The target was a BF3164 family lipoprotein from Bacteroides fragilis, or possibly one domain of it. Its site was a patch of strands and adjoining loops, with aromatic, aliphatic and charged side chains. The binder was a 116-residue nanobody, whose three variable loops are CDR1, CDR2 and CDR3.

Target sequence: MNRVYAYSDSIFYGSGTFESGLIAKCNQKEILNQYLPFPHTEQAVNRDVNYLLFQGDLIMKPDKKRFAYLAYECDLLSIQKVVNDTCLESVVHLNTYTPVFENQSINEVSSVDVSADSPKGFLRGVATEKYIYALYSGQIGKNKPIANEVYVFDWEGRAVKKVILDRWGVCISVDSNDERLCLMTKETDGGEERYHYYCYQLN

Starting nanobody: EVQLQASGGGLVQAGGSLRLSCAASRSLSDFFEPGWYRQAPGKQRELVASIEVDDSKNYPDSVKGRFAISRDNAENTVYLQMNSLKPEDTAVYYCNTELFKTAEFWGQGTQVTVSS

The predicted pose of the binder on its target:
């Protein structure tokens, strides 16, 4: 489960385990609509397995008029705009592969084993008024997901910049003026995890 | 999905020029690094030119100074101007574009043949 965004006093947008979509519009009591259908998989899978395969980071543009969805286990990237007061309409939909996996669900316990050969997708997104910053891994193997490449788009999905960092990290932040990007790195030393931040000028 | 259509190949005498075009089915401004590759019979596919979002251009030494990549985002087209062609430039030329490092799209090739 990722973020839930208050669009108004009564309308929220979020990601989670939903019946037919990766994004839901809801009020305080119920789901009102669902958006961004699950990508097609060769083998039929239930809702919970679909979530495990296609879960991602939902980020909201500061003016609340657009959202981006960035999947963790594949390269699914979607940009949605708010139309007709509170509905979402797809502006961009990019997805070139789905995770290679084995469905390991037993009875009512949903489980999936994503192959080590399946490239890891996005780790984190950051939204500013001008841009979407997408930390993308693309790594395969058994190690923790890490990334050193940040792909920058405008809210129409146009490529703006590709930033290759001199360090590998797990998370990013960007200031509201698009001037500074900070990378959070994680080191594991004898089972102890340590986090460090490294900041870069974007201009 | 993205479709790329390469054209402009043909037969040319050594020392001649050709201009290849790669038309995309959606805006090239959505992609980070359009490029051209070539593959001669029995050889591996190799980079010939690429152009980054900031218009930085990359060429291997074998074509540097002779080939020029450019793009026209309004026409969704990437061009490869090939000058001073040599018989060793004979190959099938492919255009591609990249969204992320694991998401590449390839066009059908166009044959370039340089006769002596």
């Amino acid at each position: 489960m990722n973020r839930v965004y208050a669009y108004s006093d009564s309308i929220f947008y979020g990601s989670g385990t939903f019946e037919s979509g990766l994004i839901a519009k809801c009020n305080q009591k119920e789901i009102l609509n669902q958006y961004l259908p699950f990508p097609h998989t060769e083998q039929a899978v239930n809702r919970d397995v679909n979530y495990l395969l296609f879960q991602g980071d939902l980020i909201m543009k500061p003016d609340k008029k657009r959202f981006a969805y960035l999947a963790y286990e594949c390269d699914l990237l979607s940009i949605q705009k708010v139309v007709n007061d509170t509905c979402l309409e797809s502006v961009v939909h990019l997805n070139t592969y789905t995770p290679v996996f084995e469905n390991q669900s037993i009875n009512e316990v949903s489980s999936v084993d994503v192959s080590a050969d399946s490239p890891k997708g996005f780790l984190r997104g950051v939204a500013t008024e001008k841009y979407i910053y997408a930390l993308y891994s693309g790594q395969i193997g058994k190690n923790k997901p890490i990334a050193n490449e940040v792909y920058v788009f405008d809210w129409e999905g146009r490529a703006v910049k590709k930033v290759i960092l001199d360090r590998w990290g797990v998370c990013i932040s960007v200031d509201s003026n698009d001037e500074r990007l900070c990378l959070m790195t994680k080191e594991t030393d004898g089972g102890e995890e340590r986090y460090h931040y490294y900041c870069y000028q974007l201009n | 999905e993205v479709q790329l259509q390469a054209s402009g190949g043909g037969l040319v005498q050594a020392g001649g020029s050709l201009r290849l075009s790669c038309a995309a089915s959606r805006s090239l401004s959505d992609f980070f690094e359009p490029g051209w590759y070539r593959q001669a019979p029995g050889k591996q596919r190799e980079l010939v030119a690429s152009i980054e979002v900031d218009d930085s251009k990359n060429y291997p030494d074998s074509v540097k100074g002779r080939f020029a990549i450019s793009r026209d985002n309004a026409e969704n087209t990437v061009y490869l101007q090939m000058n001073s062609l040599k018989p060793e430039d004979t190959a099938v030329y492919y255009c591609n574009t990249e969204l992320f490092k694991t998401a590449e799209f390839w066009g059908q090739g166009t044959q370039v043949t340089v006769s002596s």

Numbering runs sequentially along each chain, without an antibody scheme. All structures and outcomes were computed rather than measured, so the effects on binding are predictions and may be mistaken. Each design was built on the best design so far and compared with it.

## Design 1: position 30

D30Y, in CDR1, ranked higher than the start and was carried forward. The starting nanobody had no reliable placement on the target, whereas now Y30 lay against the target's G157. Glycine leaves its backbone exposed, and a flat ring may have covered it better than a small, charged aspartate.

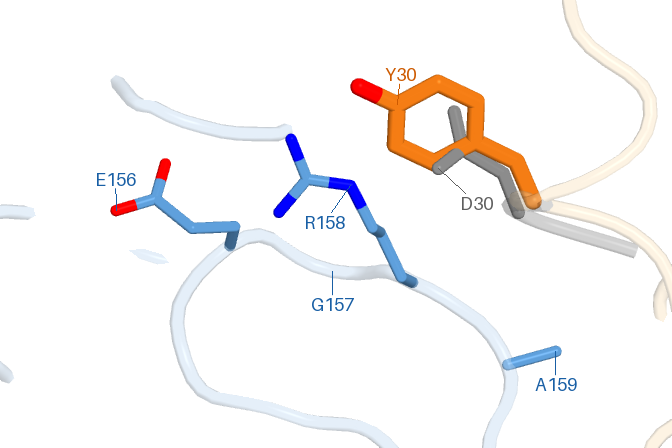
D30Y near the target's G157 and R158, with the old side chain in gray, the new one in orange and target residues in blue. The close-ups each come from a single predicted structure, whose polar contacts are dashed; only those that persist from model to model count as bonds in the text.

## Design 2: positions 30 and 32

Y30L+F32D, both in CDR1, ranked far lower, and the model could no longer place the nanobody with confidence. Y30 had touched the target's G157, while F32 had nestled among its Y151, F153, A159, K161 and K162. Putting a charge into that largely nonpolar contact was a plausible cause, although the paired edits could not be separated here.

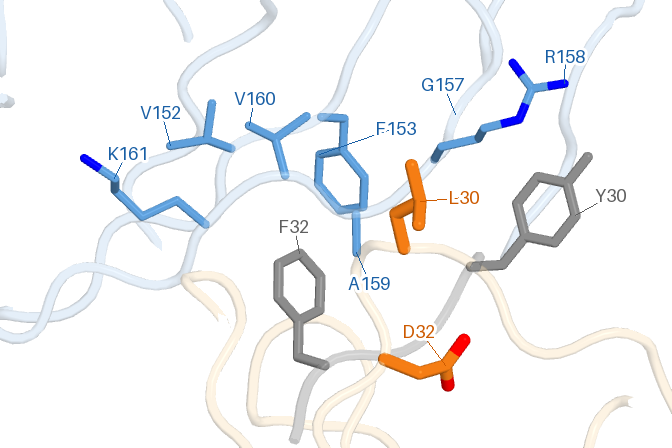
Y30L+F32D laid onto the earlier design's pose, near the target's F153, G157, A159 and K161.

## Design 3: position 102

With T102Y, in CDR3, the ranking hardly moved, so threonine stayed. It had hydrogen-bonded to the target's Y136 and touched P119 and G138. Tyrosine gave up Y136 and reached I140, while the binder's K101 lost its hold on the target's S137 and G138. The new packing may have offset those losses.

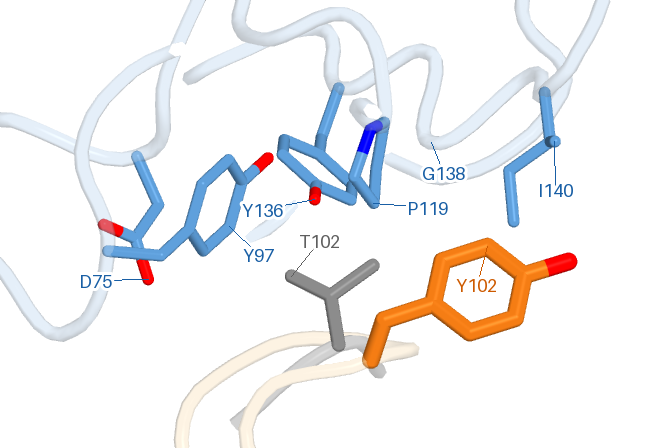
T102Y with the target's P119, Y136, G138 and I140.

## Design 4: position 31

F31W, in CDR1, ranked lower. Phenylalanine had only grazed the target's A159, and tryptophan pressed against both A159 and F153. But the binder's S29 lost its backbone hydrogen bond to A159, Y30 left the target's G157, and F32 left its K161. The larger ring seemed to gain contact by displacing the rest of its loop.

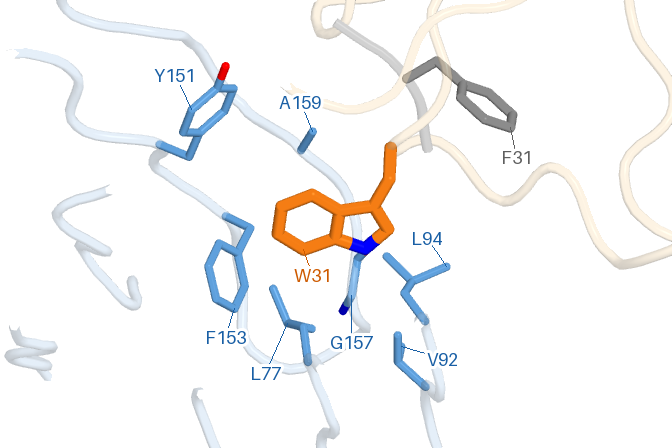
F31W near the target's F153 and A159.

## Design 5: position 105

The ranking fell with F105M, in CDR3. The ring had rested on the target's T96, which methionine scarcely reached, and the binder's T102 stopped packing against the target's Y136. A new hydrogen bond from the binder's R26 to the target's H93 backbone did not compensate. A rigid ring perhaps braced this loop better than a flexible chain.

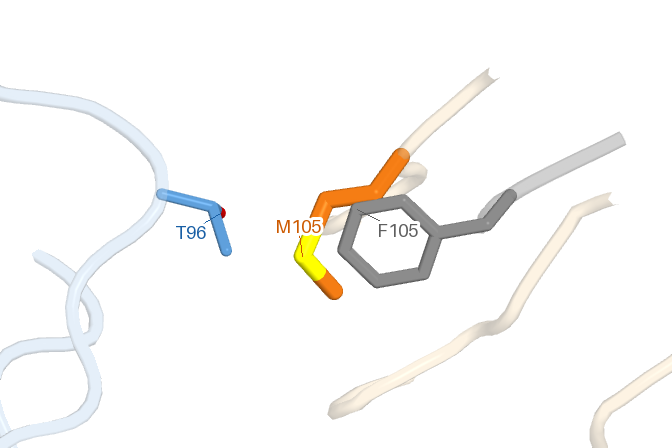
F105M beside the target's T96.

## Design 6: position 100

F100L, in CDR3, ranked higher and joined D30Y in the best design so far. Both side chains met the target's F122, Y136 and Y151, but leucine traded D75 and F153 for L94, and the binder's T102 left the target's P119. The smaller side chain may have fitted more comfortably among the rings, away from the acidic D75.

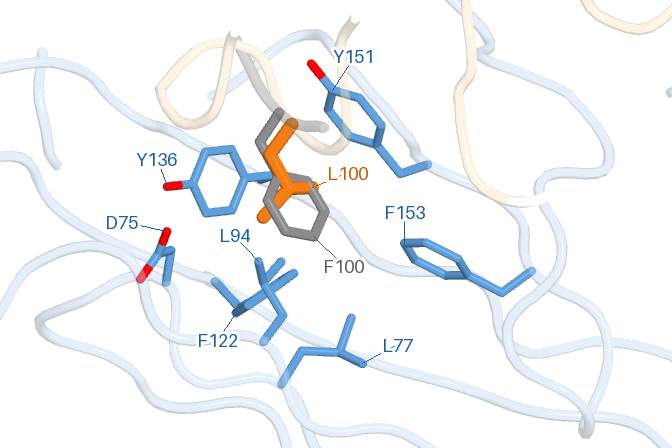
F100L among the target's D75, L94, F122, Y136 and Y151.

## Design 7: position 102

T102A ranked lower. Alanine still touched the target's Y136 and G138, and added Y97 and P119, but it could not hydrogen-bond to Y136. The binder's L100 also left the target's L94, while F105 gained contact with T96. Tyrosine had lost the same bond harmlessly, so perhaps alanine lacked the bulk to make up for it.

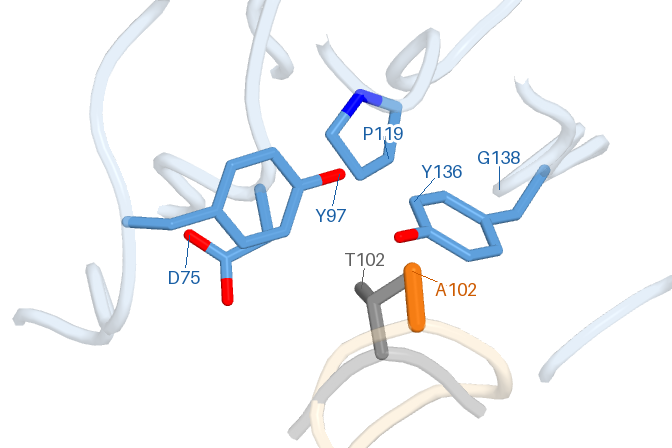
T102A with the target's Y97, P119, Y136 and G138.

## Design 8: position 32

F32L ranked far lower, leaving no dependable pose. The binder's F32 had spanned the target's Y151, V152, F153, A159, K161 and K162. Leucine is also hydrophobic, so greasiness alone was evidently insufficient: the ring's size and flat shape probably mattered. Losing that ring could also account for design 2.

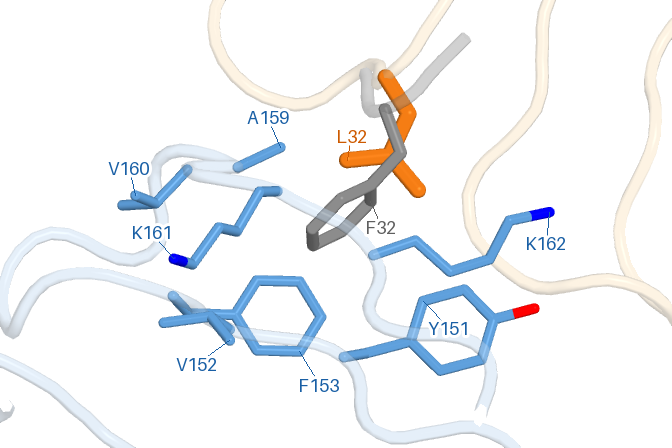
F32L near the target's Y151, F153, A159 and K161.

## Design 9: positions 98 and 102

Together, the CDR3 edits E98Q+T102P ranked lower. E98 had formed a salt bridge with the target's K162 and a hydrogen bond with Y151, though it sat near the like-charged E149. Glutamine only brushed Y151 and K162. Proline exchanged the target's Y136 and G138 for Y97 and P119. Either edit could have caused the drop.

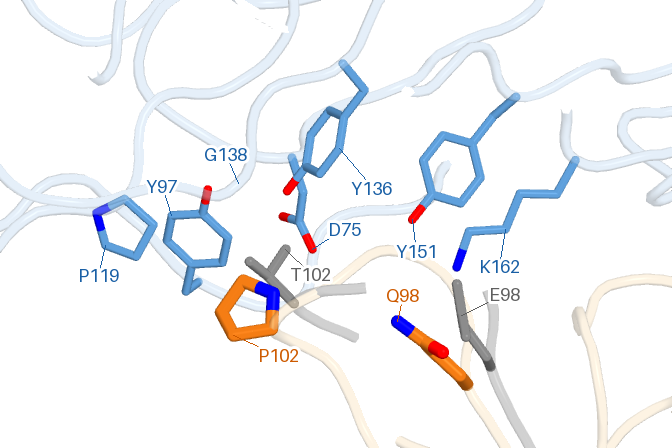
E98Q+T102P with the target's Y97, P119, Y136, Y151 and K162.

## Design 10: position 98

E98F ranked about level, and glutamate was kept. The ring lay against the target's Y151 and K162, replacing the hydrogen bond and salt bridge and removing the like charge near E149. Packing apparently could stand in for polar bonds here.

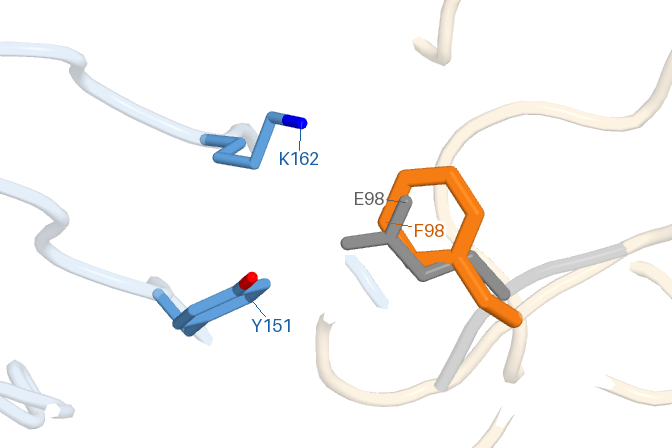
E98F beside the target's Y151 and K162.

## Design 11: position 30

Y30T ranked far lower. Tyrosine had covered the target's G157 and R158, whereas threonine only skimmed these and nearby F153 and A159. The binder's F32 also lost the target's V152, and L100 lost L94. Like the original aspartate, a short polar side chain seemed to support this loop poorly.

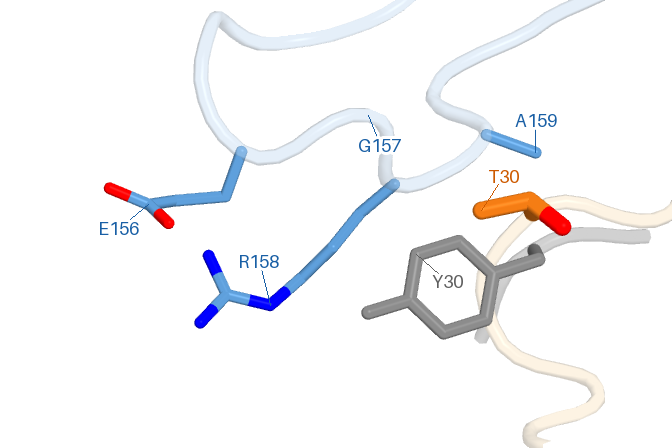
Y30T near the target's G157, R158 and A159.

## Design 12: position 99

L99W, in CDR3, ranked higher and was carried forward. Leucine had touched only the target's L94, while tryptophan spread across D75, L77, L94, T96 and F153. The binder's E98 lost its hydrogen bond to the target's Y151 but moved clear of E149, and L100 left L94. The broad ring probably filled space that leucine had left open.

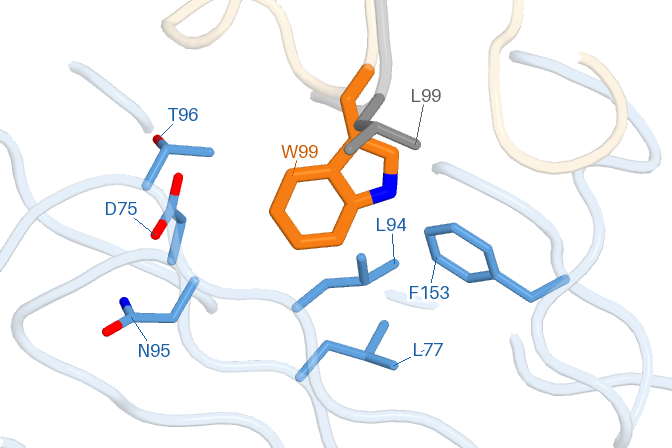
L99W among the target's D75, L77, L94, T96 and F153.

## Design 13: positions 100 and 103

The CDR3 pair L100V+A103S ranked lower. Valine kept leucine's partners, the target's F122, Y136 and Y151, and serine stayed on T96 while adding hydrogen bonds to it and D75. However, the binder's W99 shifted from the target's T96 to F122, K101 left G138, and T102 packed less against Y136. The loop had apparently resettled, through one edit or both.

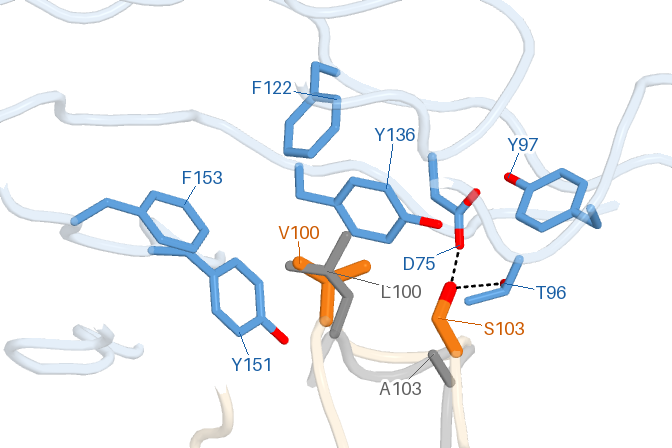
L100V+A103S with the target's D75, T96, F122, Y136 and Y151.

## Design 14: position 100

L100I also ranked lower. Isoleucine held on to the target's Y136 and Y151 but exchanged F122 for D75. It matches leucine in size, yet branches next to the backbone, as valine does, which suggested that shape mattered in this pocket.

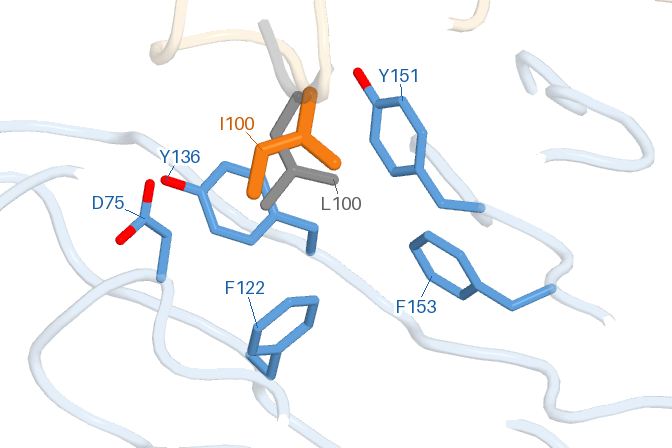
L100I with the target's D75, F122, Y136 and Y151.

## Design 15: positions 30 and 34

Y30L+P34L, both in CDR1, ranked higher, and both edits were kept. Tyrosine had lain on the target's G157 and R158, while leucine only grazed G157 and A159. Position 34 made no lasting target contact before or after. The contacts did not explain the gain. Replacing proline may have relaxed the loop, but neither edit was tested alone.

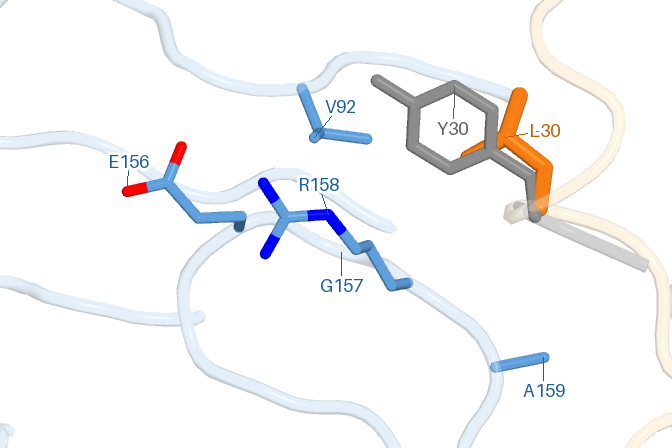
Y30L near the target's G157, R158 and A159.

## Design 16: position 103

A103S alone left the ranking essentially unchanged and was not kept. Like alanine, serine sat against the target's T96, and it added hydrogen bonds to D75 and T96. These may only have replaced bonds to water. The result made valine the likelier cause of the drop in design 13.

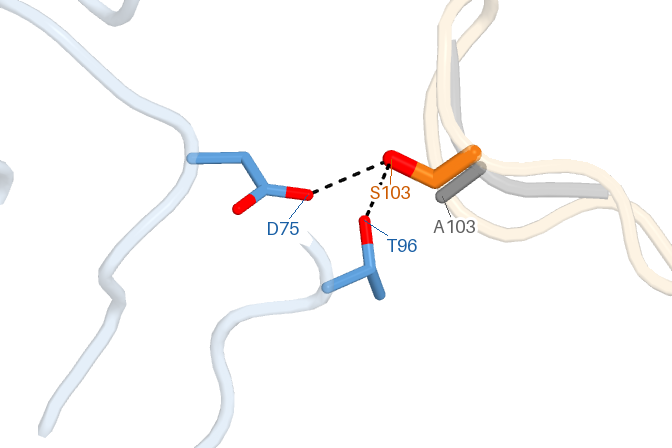
A103S beside the target's D75 and T96.

## Design 17: position 56

S56T, in CDR2, ranked about the same, so serine remained. Neither side chain touched the target consistently, which gave the extra methyl group little to act on.

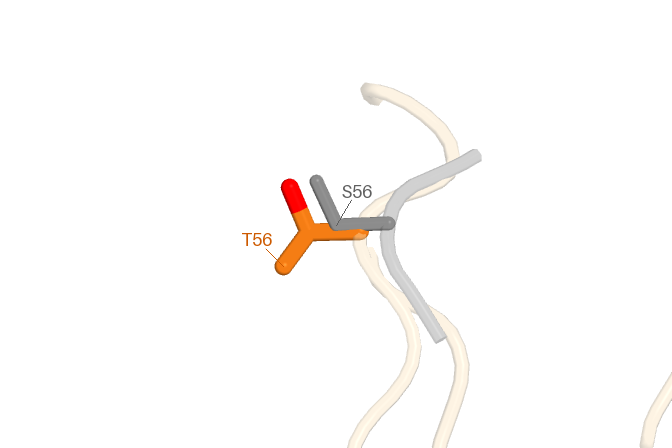
S56T, with no target residue close enough to be drawn.

## Design 18: position 26

R26Q, in CDR1, made no real difference to the ranking and was set aside. Arginine had just reached the target's L94, and glutamine made no persistent contact. So faint a touch had probably contributed little.

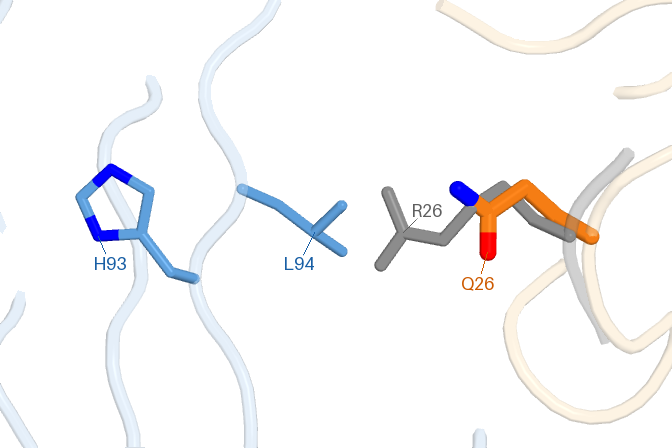
R26Q near the target's H93 and L94.

## What the predictions favored

The best overall was design 15, which differed from the start by D30L+P34L+L99W+F100L. It ranked far higher than the start, with a confidently predicted interface.

Final nanobody: EVQLQASGGGLVQAGGSLRLSCAASRSLSLFFELGWYRQAPGKQRELVASIEVDDSKNYPDSVKGRFAISRDNAENTVYLQMNSLKPEDTAVYYCNTEWLKTAEFWGQGTQVTVSS

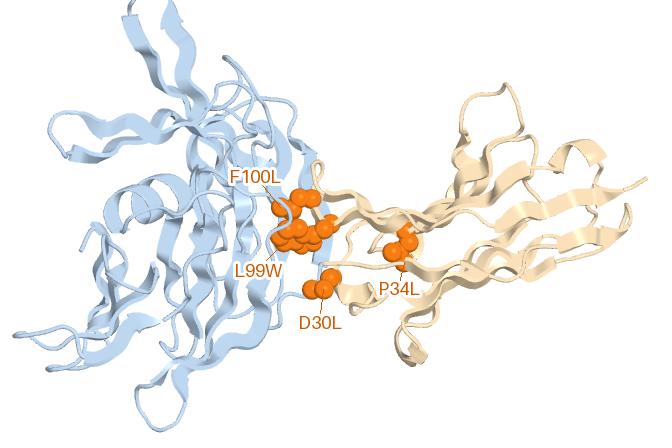
The final complex, with the target in pale blue, the binder in pale orange and side chains that differ from the start as orange spheres.

The predictions favored hydrophobic side chains of particular shapes. The binder needed phenylalanine at 32, against the target's Y151, F153, A159 and K161. It did best with tryptophan at 99, over the target's L77, L94 and T96, and leucine at 100, among F122, Y136 and Y151. Phenylalanine at 105 was preferred against the target's T96. Position 30 did well with tyrosine, or with leucine alongside P34L.

Polar contacts surrounded this core. The binder's S29 paired backbones with the target's A159, and K101 formed a salt bridge with E149, though neither was edited. The binder's E98 paired with the target's K162 and T102 with Y136, but an aromatic replacement ranked about as well at either position.

Above all, the predictions argued against losing the ring at 32 or placing a short polar residue at 30. They also disfavored tryptophan at 31, branching next to the backbone at 100, alanine at 102 and methionine at 105. Added contacts were no guarantee of better predicted binding, especially when neighboring residues lost theirs.